The target is a putative Se/S carrier protein-like domain-containing protein from Clostridia: MLDKEFYVLAFDSTHYAINTEKKLKEHLKIETIPTPREISTSCGLSIKFGVELLDKVMELVKEDLNNMKLYRIVREGIKKNVYPMSI

The starting binder is a nanobody, numbered sequentially along its chain: QVQLQESGGGLVQAGGSLRLSCAASGRSFGLDRMGWFRQAPGKEREFVAAINTVVGKPKYVDSVKGRFTISRDNSKNTVYLEMNSLKPEDTAVYYCGAVDSGSSPLTSASDADYWGQGTQVTVSS

Predicted structure:
Amino acid sequence: MLDKEFYVLAFDSTHYAINTEKKLKEHLKIETIPTPREISTSCGLSIKFGVELLDKVMELVKEDLNNMKLYRIVREGIKKNVYPMSI
Amino acid sequence: QVQLQESGGGLVQAGGSLRLSCAASGRSFGLDRMGWFRQAPGKEREFVAAINTVVGKPKYVDSVKGRFTISRDNSKNTVYLEMNSLKPEDTAVYYCGAVDSGSSPLTSASDADYWGQGTQVTVSS
């Protein structure tokens, strides 16, 4: 069963993706995934996390926001919506 | 489709405190900016405070800096305005406003895509 709603952090550099993953894994349950096709970044690695974790994730990455983009993905039946979030 | 419900208004003596809440419901995911405006009788609705709900970065009108604090709890889709050291000139109807993802900043009343019904704050001397 696919998650109905989650966030994705996307990166233009594998370096930023890996460093962010290391920082977040120390504190939170996150998942490294292939970057969804709907997201146009040059790095093929992204970080998926549950909606309940948004505040904790953003606090942990607040010093590195310029190196990432945040998206909210919402599944409604067979429809998948990707919302860019302002950071 | 998006509903904003304010609460926490009331009557308070000068120097007192109130905490306003604004809960978002309906299709509320993706609201990037939420904030507070106020309208005193005979005046235009003026900006008070706004917050980028994703990162928690606040903005305030100068007249409330140091006295009011805006915050958010995304687990409840709720934004708060903690109002301290209240003055009679803070008396107004306080409105919660919100902007969809990718929309303009919430620094003018014309920026808001959604509004609540308002909650009265009255500060007596």

All structures and binding effects here are computed predictions, and none is an experimental finding.

Q: Does the nanobody bind better with leucine in place of its Arg27, aspartate in place of Phe29 and phenylalanine in place of Asp32?

A: No, it is predicted to bind far worse. Originally, Phe29 rests against the target's Arg72, Val74 and Tyr83, Asp32 hydrogen-bonds to target Ser86, and Arg27 grazes target Tyr83. The variant has no reliable placement, so the loss cannot be traced to one swap.

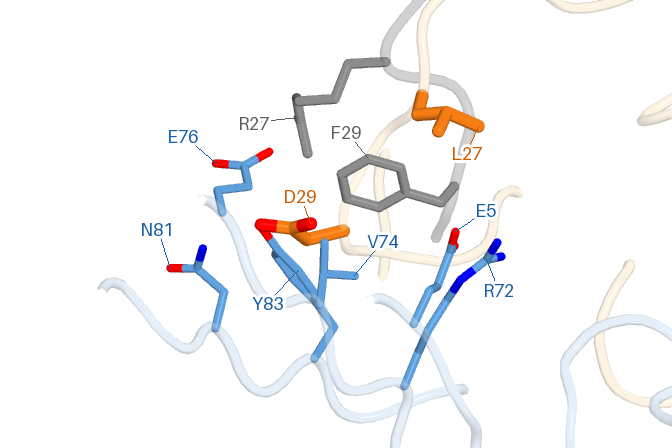
Aspartate in place of Phe29 and leucine in place of Arg27 are overlaid on the earlier pose near target Arg72, Val74 and Tyr83, with old side chains gray, new ones orange and target residues blue. Here and below, any dashes link polar atoms that lie close in one sampled model; the text follows the consensus of the predictions, so the two can differ.

Q: Do leucine in place of Gly30 and alanine in place of Val55 make a better or a worse binder?

A: Neither; predicted binding stays comparable. Leu30 settles against target Tyr83, where glycine offered little contact of any kind, and the smaller Ala55 still reaches target Ile87. The starting design stays.

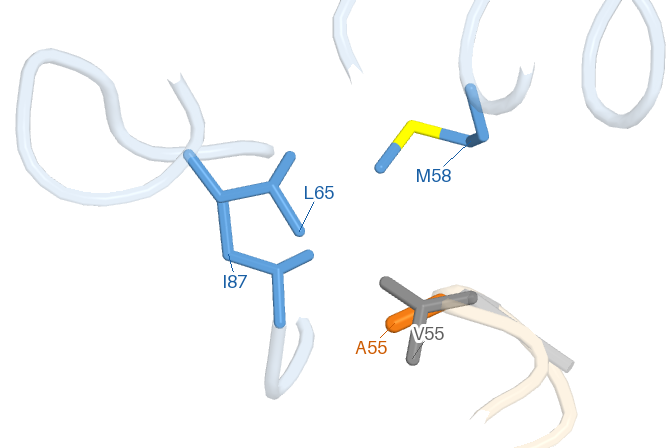
Alanine in place of Val55 is shown with target Met58, Leu65 and Ile87.

Q: Would glutamate in place of Asp32 and serine in place of Val54 tighten or loosen the grip?

A: Loosen it greatly, the model says, leaving no dependable pose. Val54 sits among the target's Met58, Met85 and Ile87, a greasy patch that probably suits a small polar serine poorly. Glutamate keeps the charge of Asp32 but may be too long for its bond to target Ser86.

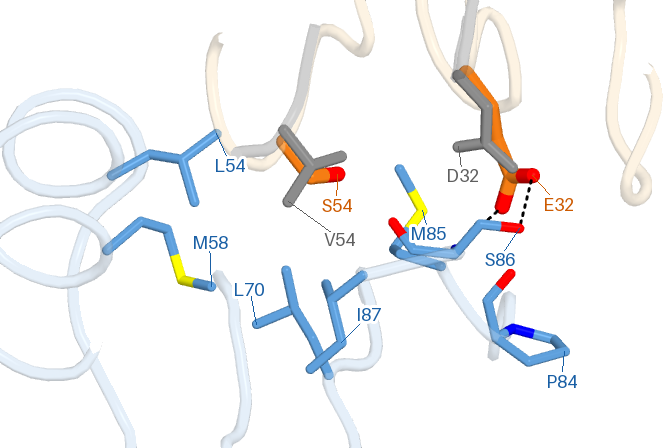
Serine in place of Val54 and glutamate in place of Asp32 appear with target Met58, Met85, Ser86 and Ile87.

Q: Does binding improve with tyrosine in place of both Phe29 and Asp32?

A: No, predicted binding falls, and the new contacts are uncertain. The ring beside target Tyr83 gains only a hydroxyl, whereas the short partner of target Ser86 becomes a bulky aromatic, making position 32 the likelier culprit.

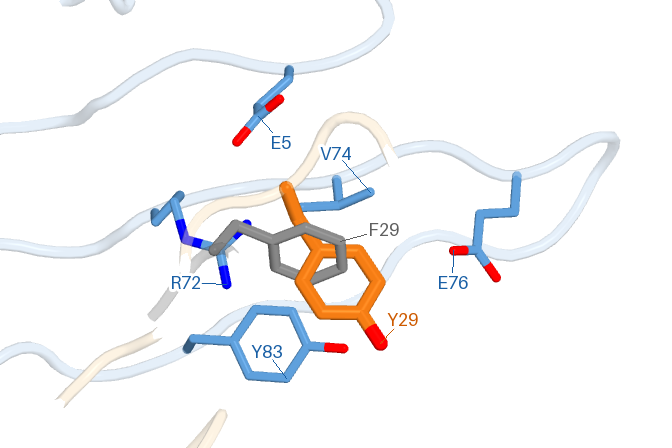
Tyrosine in place of Phe29 is shown with target Arg72, Val74 and Tyr83.

Q: Is the binder better or worse with isoleucine in place of Asp32 and tyrosine in place of Val54?

A: Far worse in the prediction, with no trustworthy pose. Isoleucine's side chain cannot hydrogen-bond to target Ser86, and tyrosine may crowd the patch that holds valine.

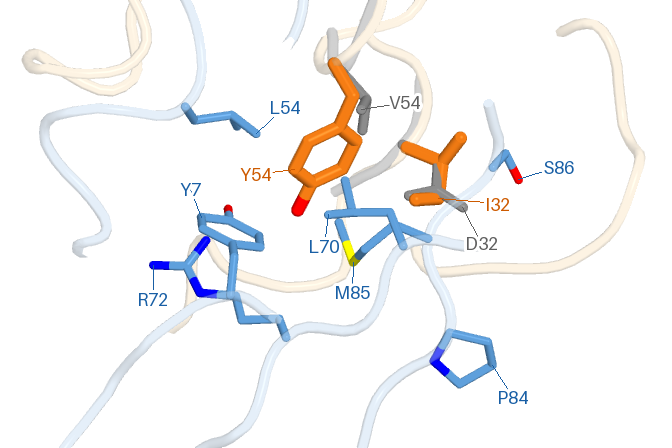
Tyrosine in place of Val54 and isoleucine in place of Asp32 are overlaid on the earlier pose near target Leu54, Met85 and Ser86.

Q: Would the grip tighten or loosen with tyrosine in place of Phe29 and aspartate in place of both Gly30 and Val54?

A: It is expected to loosen sharply. The model cannot place this variant with confidence. One plausible cost is burying a charge where Val54 meets the target's Met58, Met85 and Ile87.

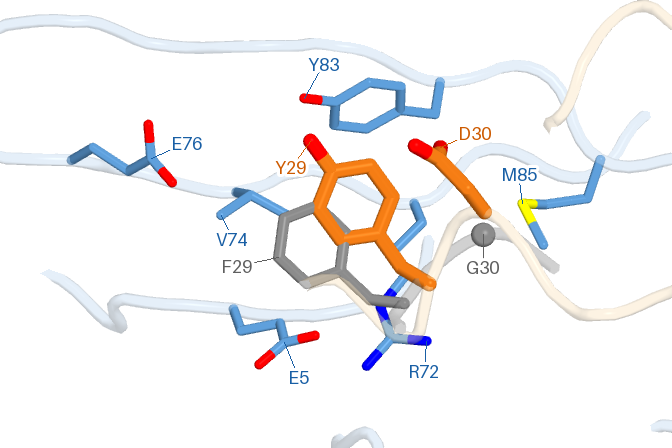
Tyrosine in place of Phe29 and aspartate in place of Gly30 are overlaid on the earlier pose near target Arg72, Tyr83 and Met85.

Q: Do tryptophan in place of Asp32 and tyrosine in place of Asn52 help binding?

A: No, modelled binding is much weaker, and no clear pose emerges. Both original residues hydrogen-bond to target Ser86, Asn52 to its backbone. Large rings probably cannot reproduce that close polar fit.

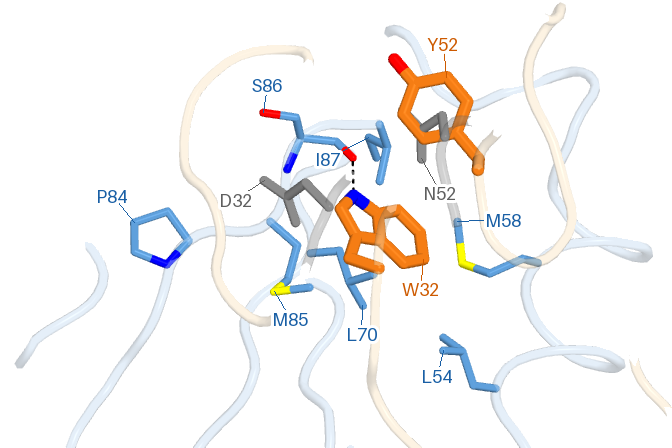
Tryptophan in place of Asp32 and tyrosine in place of Asn52 appear with target Met85, Ser86 and Ile87.

Q: Do threonine in place of Ser28 and asparagine in place of Asp32 give a better or a worse binder?

A: A better one, by prediction. Asn32 stays against target Ser86, now hydrogen-bonds to its backbone, and also touches target Met85. Asparagine is about the size of aspartate but is neutral and can donate hydrogen bonds, which may explain the gain. Position 28 makes no lasting contact either way, though it could contribute indirectly. Both swaps carry forward as the best design so far.

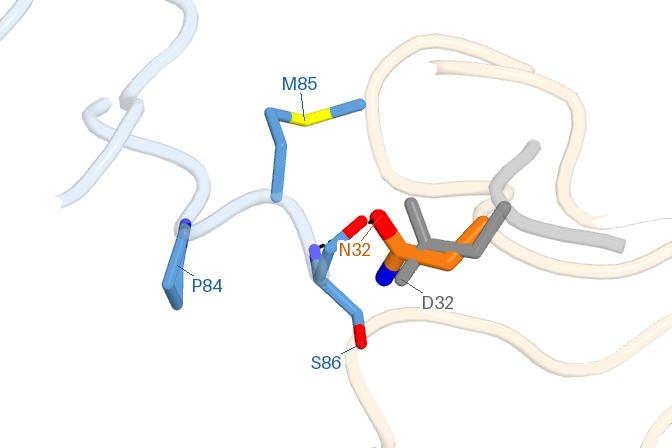
Asparagine in place of Asp32 is shown with target Pro84, Met85 and Ser86.

Q: Would tyrosine in place of Phe29 and proline in place of Gly102 tighten or loosen the grip?

A: Tighten it, the model predicts. Tyr29 keeps the old ring's contacts and adds target Glu5. In the CDR3 loop, Gly102 only brushed target Ser86, whereas Pro102 lies against target Pro84 and Ser86 and bonds to the latter through its own backbone. Proline may stiffen the loop in a useful shape. Both swaps are kept, suggesting that the earlier losses with Tyr29 owed more to its companions.

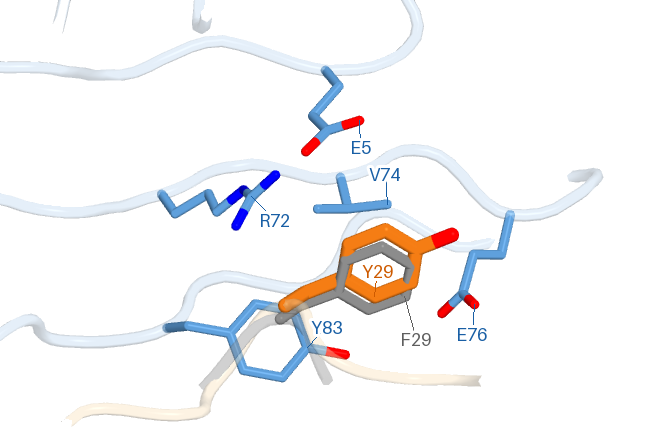
Tyrosine in place of Phe29 appears with target Glu5, Arg72, Val74 and Tyr83.

Q: Does arginine in place of each of Tyr29, Asn52 and Pro102 improve binding?

A: No, predicted binding drops steeply. Arg29 forms a salt bridge with target Glu5 but sits near the like charge of target Arg72. Arg52 hydrogen-bonds to target Ser86 and Ile87, while Arg102 lacks proline's backbone bond. The nanobody's own Arg72 also loses its salt bridge to target Asp55. The new bonds apparently fail to cover these costs.

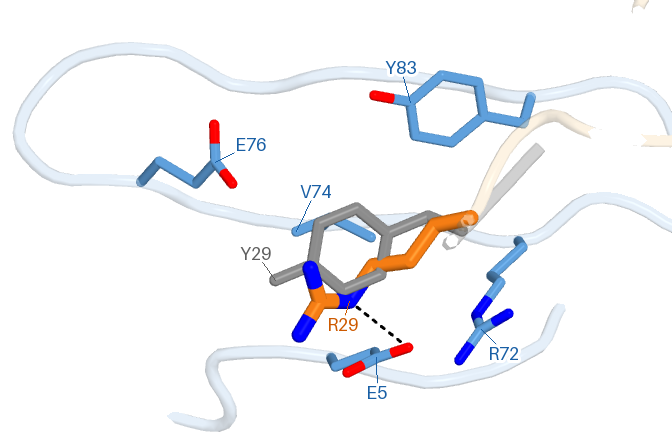
Arginine in place of Tyr29 is shown with target Glu5, Arg72 and Tyr83.

Q: Is the binder better or worse for isoleucine in place of Tyr29 and alanine in place of Pro102?

A: Worse, as modelled. Ile29 gains a backbone hydrogen bond to target Arg72 but gives up target Glu5 and Tyr83. Ala102 only skims the surface and loses the bond to target Ser86. Either swap could be responsible.

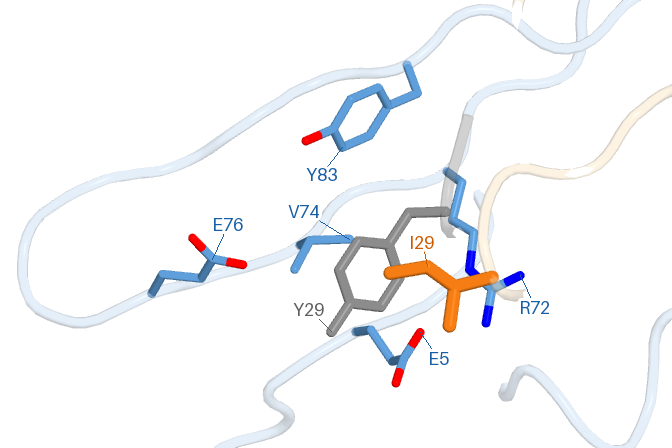
Isoleucine in place of Tyr29 appears with target Arg72, Val74 and Tyr83.

Q: Would isoleucine in place of Leu31 and serine in place of Asp113 tighten or loosen the hold?

A: Tighten it, according to the prediction. Leu31 hardly met target Met85, and neither new residue touches the target consistently, so the contacts do not explain this step. Both swaps join the best design so far.

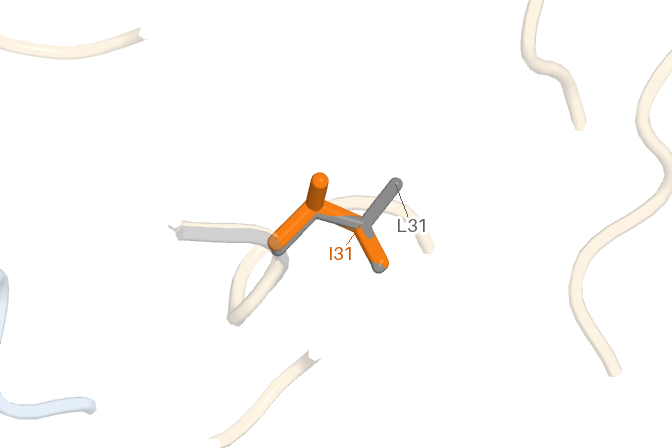
Isoleucine in place of Leu31 is shown with no target residue near enough to draw.

Q: Does binding improve with glycine in place of Tyr29, aspartate in place of Arg33 and valine in place of Thr53?

A: Yes, predicted binding goes up, and all three carry forward. The tyrosine's packing disappears, as do Arg33's hydrogen bond to target Ser86 and some packing by Asn32 and Pro102. In return, the nanobody's Ser101 bonds to the backbone of target Pro84 and leans on target Met85, while Val53 grazes target Leu54. The loops may seat better, but the contacts alone do not account for the gain.

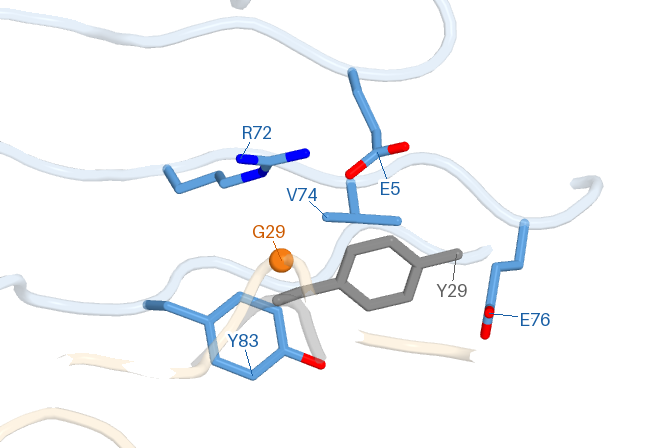
Glycine in place of Tyr29 is shown with target Glu5, Arg72 and Tyr83.

Q: Do tryptophan in place of Val54 and methionine in place of Val55 make a better or a worse binder?

A: A far worse one in the model, without a settled pose. Val54 now nestles among the target's Leu54, Met58 and Met85, and Val55 touches target Ile87. Both replacements are hydrophobic too, so excess bulk is the likely problem.

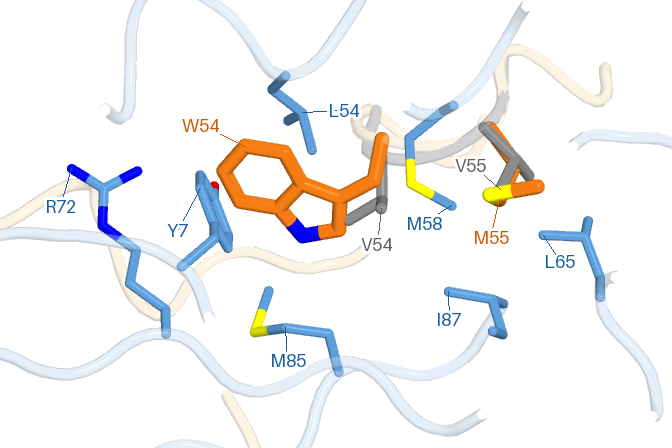
Tryptophan in place of Val54 and methionine in place of Val55 are overlaid on the earlier pose near target Leu54, Met58, Met85 and Ile87.

Q: Would phenylalanine in place of Gly29 and proline in place of Ser101 tighten or loosen the grip?

A: Loosen it, by prediction. The ring regains the target's Arg72, Val74 and Tyr83, and Pro101 still touches target Met85, but the hydrogen bond to target Pro84 is gone. Proline has neither a hydroxyl nor a backbone NH to donate, which may outweigh the restored packing.

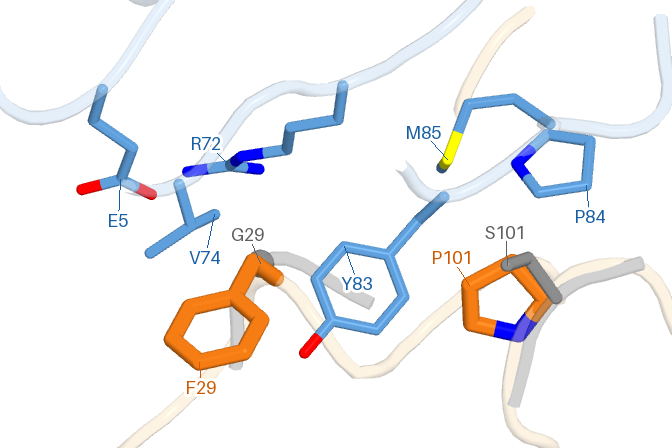
Phenylalanine in place of Gly29 and proline in place of Ser101 appear with target Arg72, Tyr83, Pro84 and Met85.

Q: Do methionine in place of Gly30 and serine in place of Asn32 strengthen binding?

A: No, it is predicted to be much weaker. Met30 makes fuller contact with target Tyr83, but Ser32 scarcely reaches target Ser86, which loses its hydrogen bonds with both position 32 and the nanobody's Pro102. Serine may simply be too short.

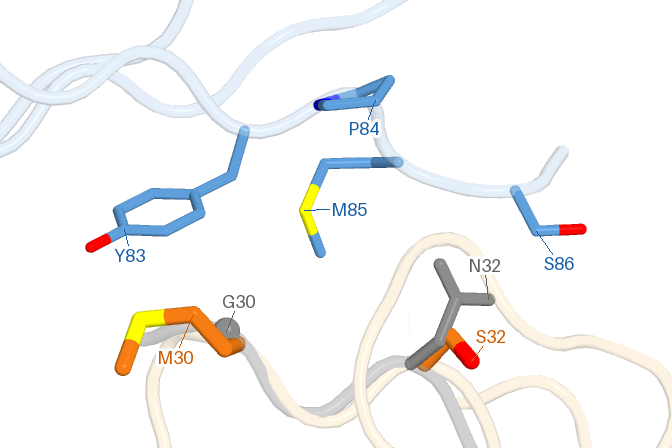
Methionine in place of Gly30 and serine in place of Asn32 appear with target Tyr83, Met85 and Ser86.

Q: Is the binder better or worse with phenylalanine in place of both Gly30 and Ser101, and aspartate in place of Ile31?

A: Far worse, as computed, and its placement is uncertain. Gly30 and Ile31 had only glancing contacts, while Ser101 bonded to target Pro84. Losing that bond and fitting in two rings could both hurt.

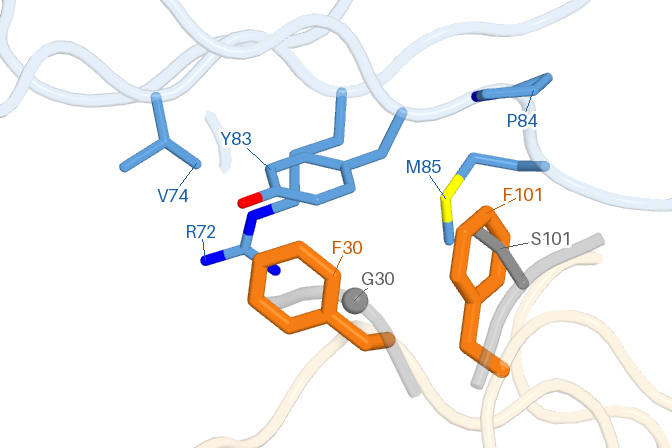
Phenylalanine in place of Ser101 and of Gly30 is shown with target Tyr83, Pro84 and Met85.

Q: Would alanine in place of Arg27 and histidine in place of Ser101 tighten or loosen the hold?

A: Loosen it greatly, the model says. In the best design so far, Arg27 forms a salt bridge with target Glu76, which alanine cannot make. His101 touches target Pro84 without serine's hydrogen bond, and neighboring Pro102 loses its bond to target Ser86. The damage may come from both loops.

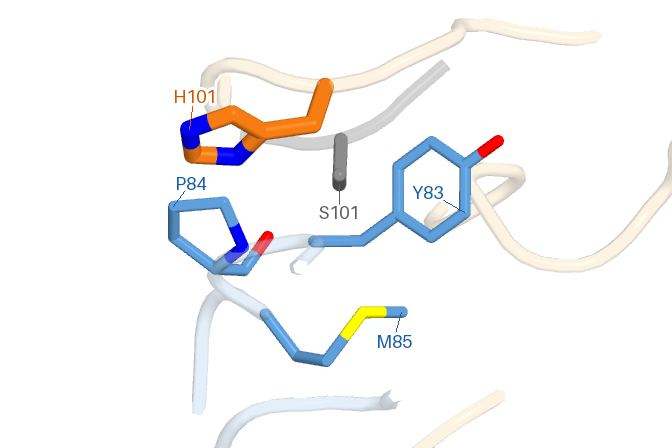
Histidine in place of Ser101 appears with target Tyr83, Pro84 and Met85.

Q: Does the nanobody bind better with aspartate in place of Gly30 and isoleucine in place of Pro102?

A: No, it is predicted to bind worse. Asp30 gains a salt bridge with target Arg72, to which the backbone of Gly29 also bonds. However, Ile102 loses proline's hold on target Ser86, and the nanobody's Val54 comes away from target Met58 and Met85. This seems a poor trade.

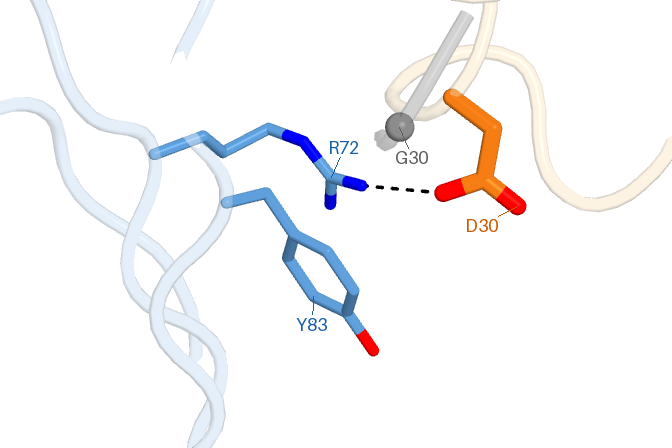
Aspartate in place of Gly30 is shown with target Arg72 and Tyr83.

The best design overall, predicted to bind far better than the start, carries Thr28, Gly29, Ile31, Asn32, Asp33, Val53, Pro102 and Ser113: QVQLQESGGGLVQAGGSLRLSCAASGRTGGINDMGWFRQAPGKEREFVAAINVVVGKPKYVDSVKGRFTISRDNSKNTVYLEMNSLKPEDTAVYYCGAVDSPSSPLTSASDASYWGQGTQVTVSS

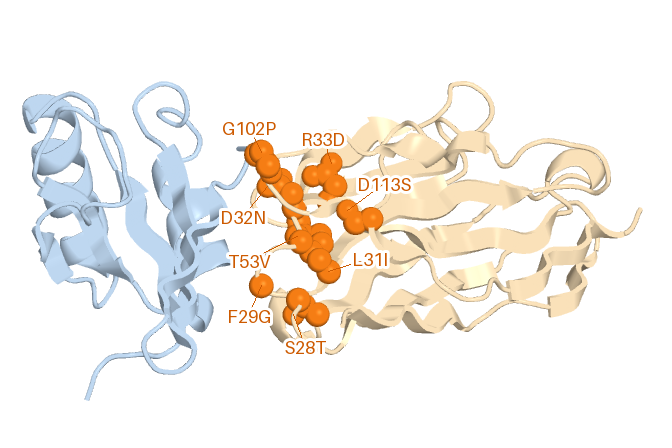
The whole final complex shows the target in pale blue and the binder in pale orange, with side chains that differ from the start as orange spheres.

The predictions favor a binder that hydrogen-bonds along the target's tail. Asn32 and Asn52 offer compact amides to the backbone of target Ser86, Ser101 bonds to the backbone of target Pro84, and Pro102 presents its own backbone to target Ser86. Beside these, modest hydrophobic side chains fit: Val54 against the target's Leu54, Met58 and Met85, and Val55 against its Ile87. The nanobody's Arg27 pairs with target Glu76, while its framework Arg72 and Asn74 hold target Asp55. A ring at binder position 29 is dispensable.

The predictions disfavor bulky residues at binder positions 32, 52, 54 and 101, serine at 32, polar or charged residues at 54, and the loss of Ser101 or Pro102, even when new contacts appear elsewhere. Because every step combines swaps, these preferences for single positions remain inferences.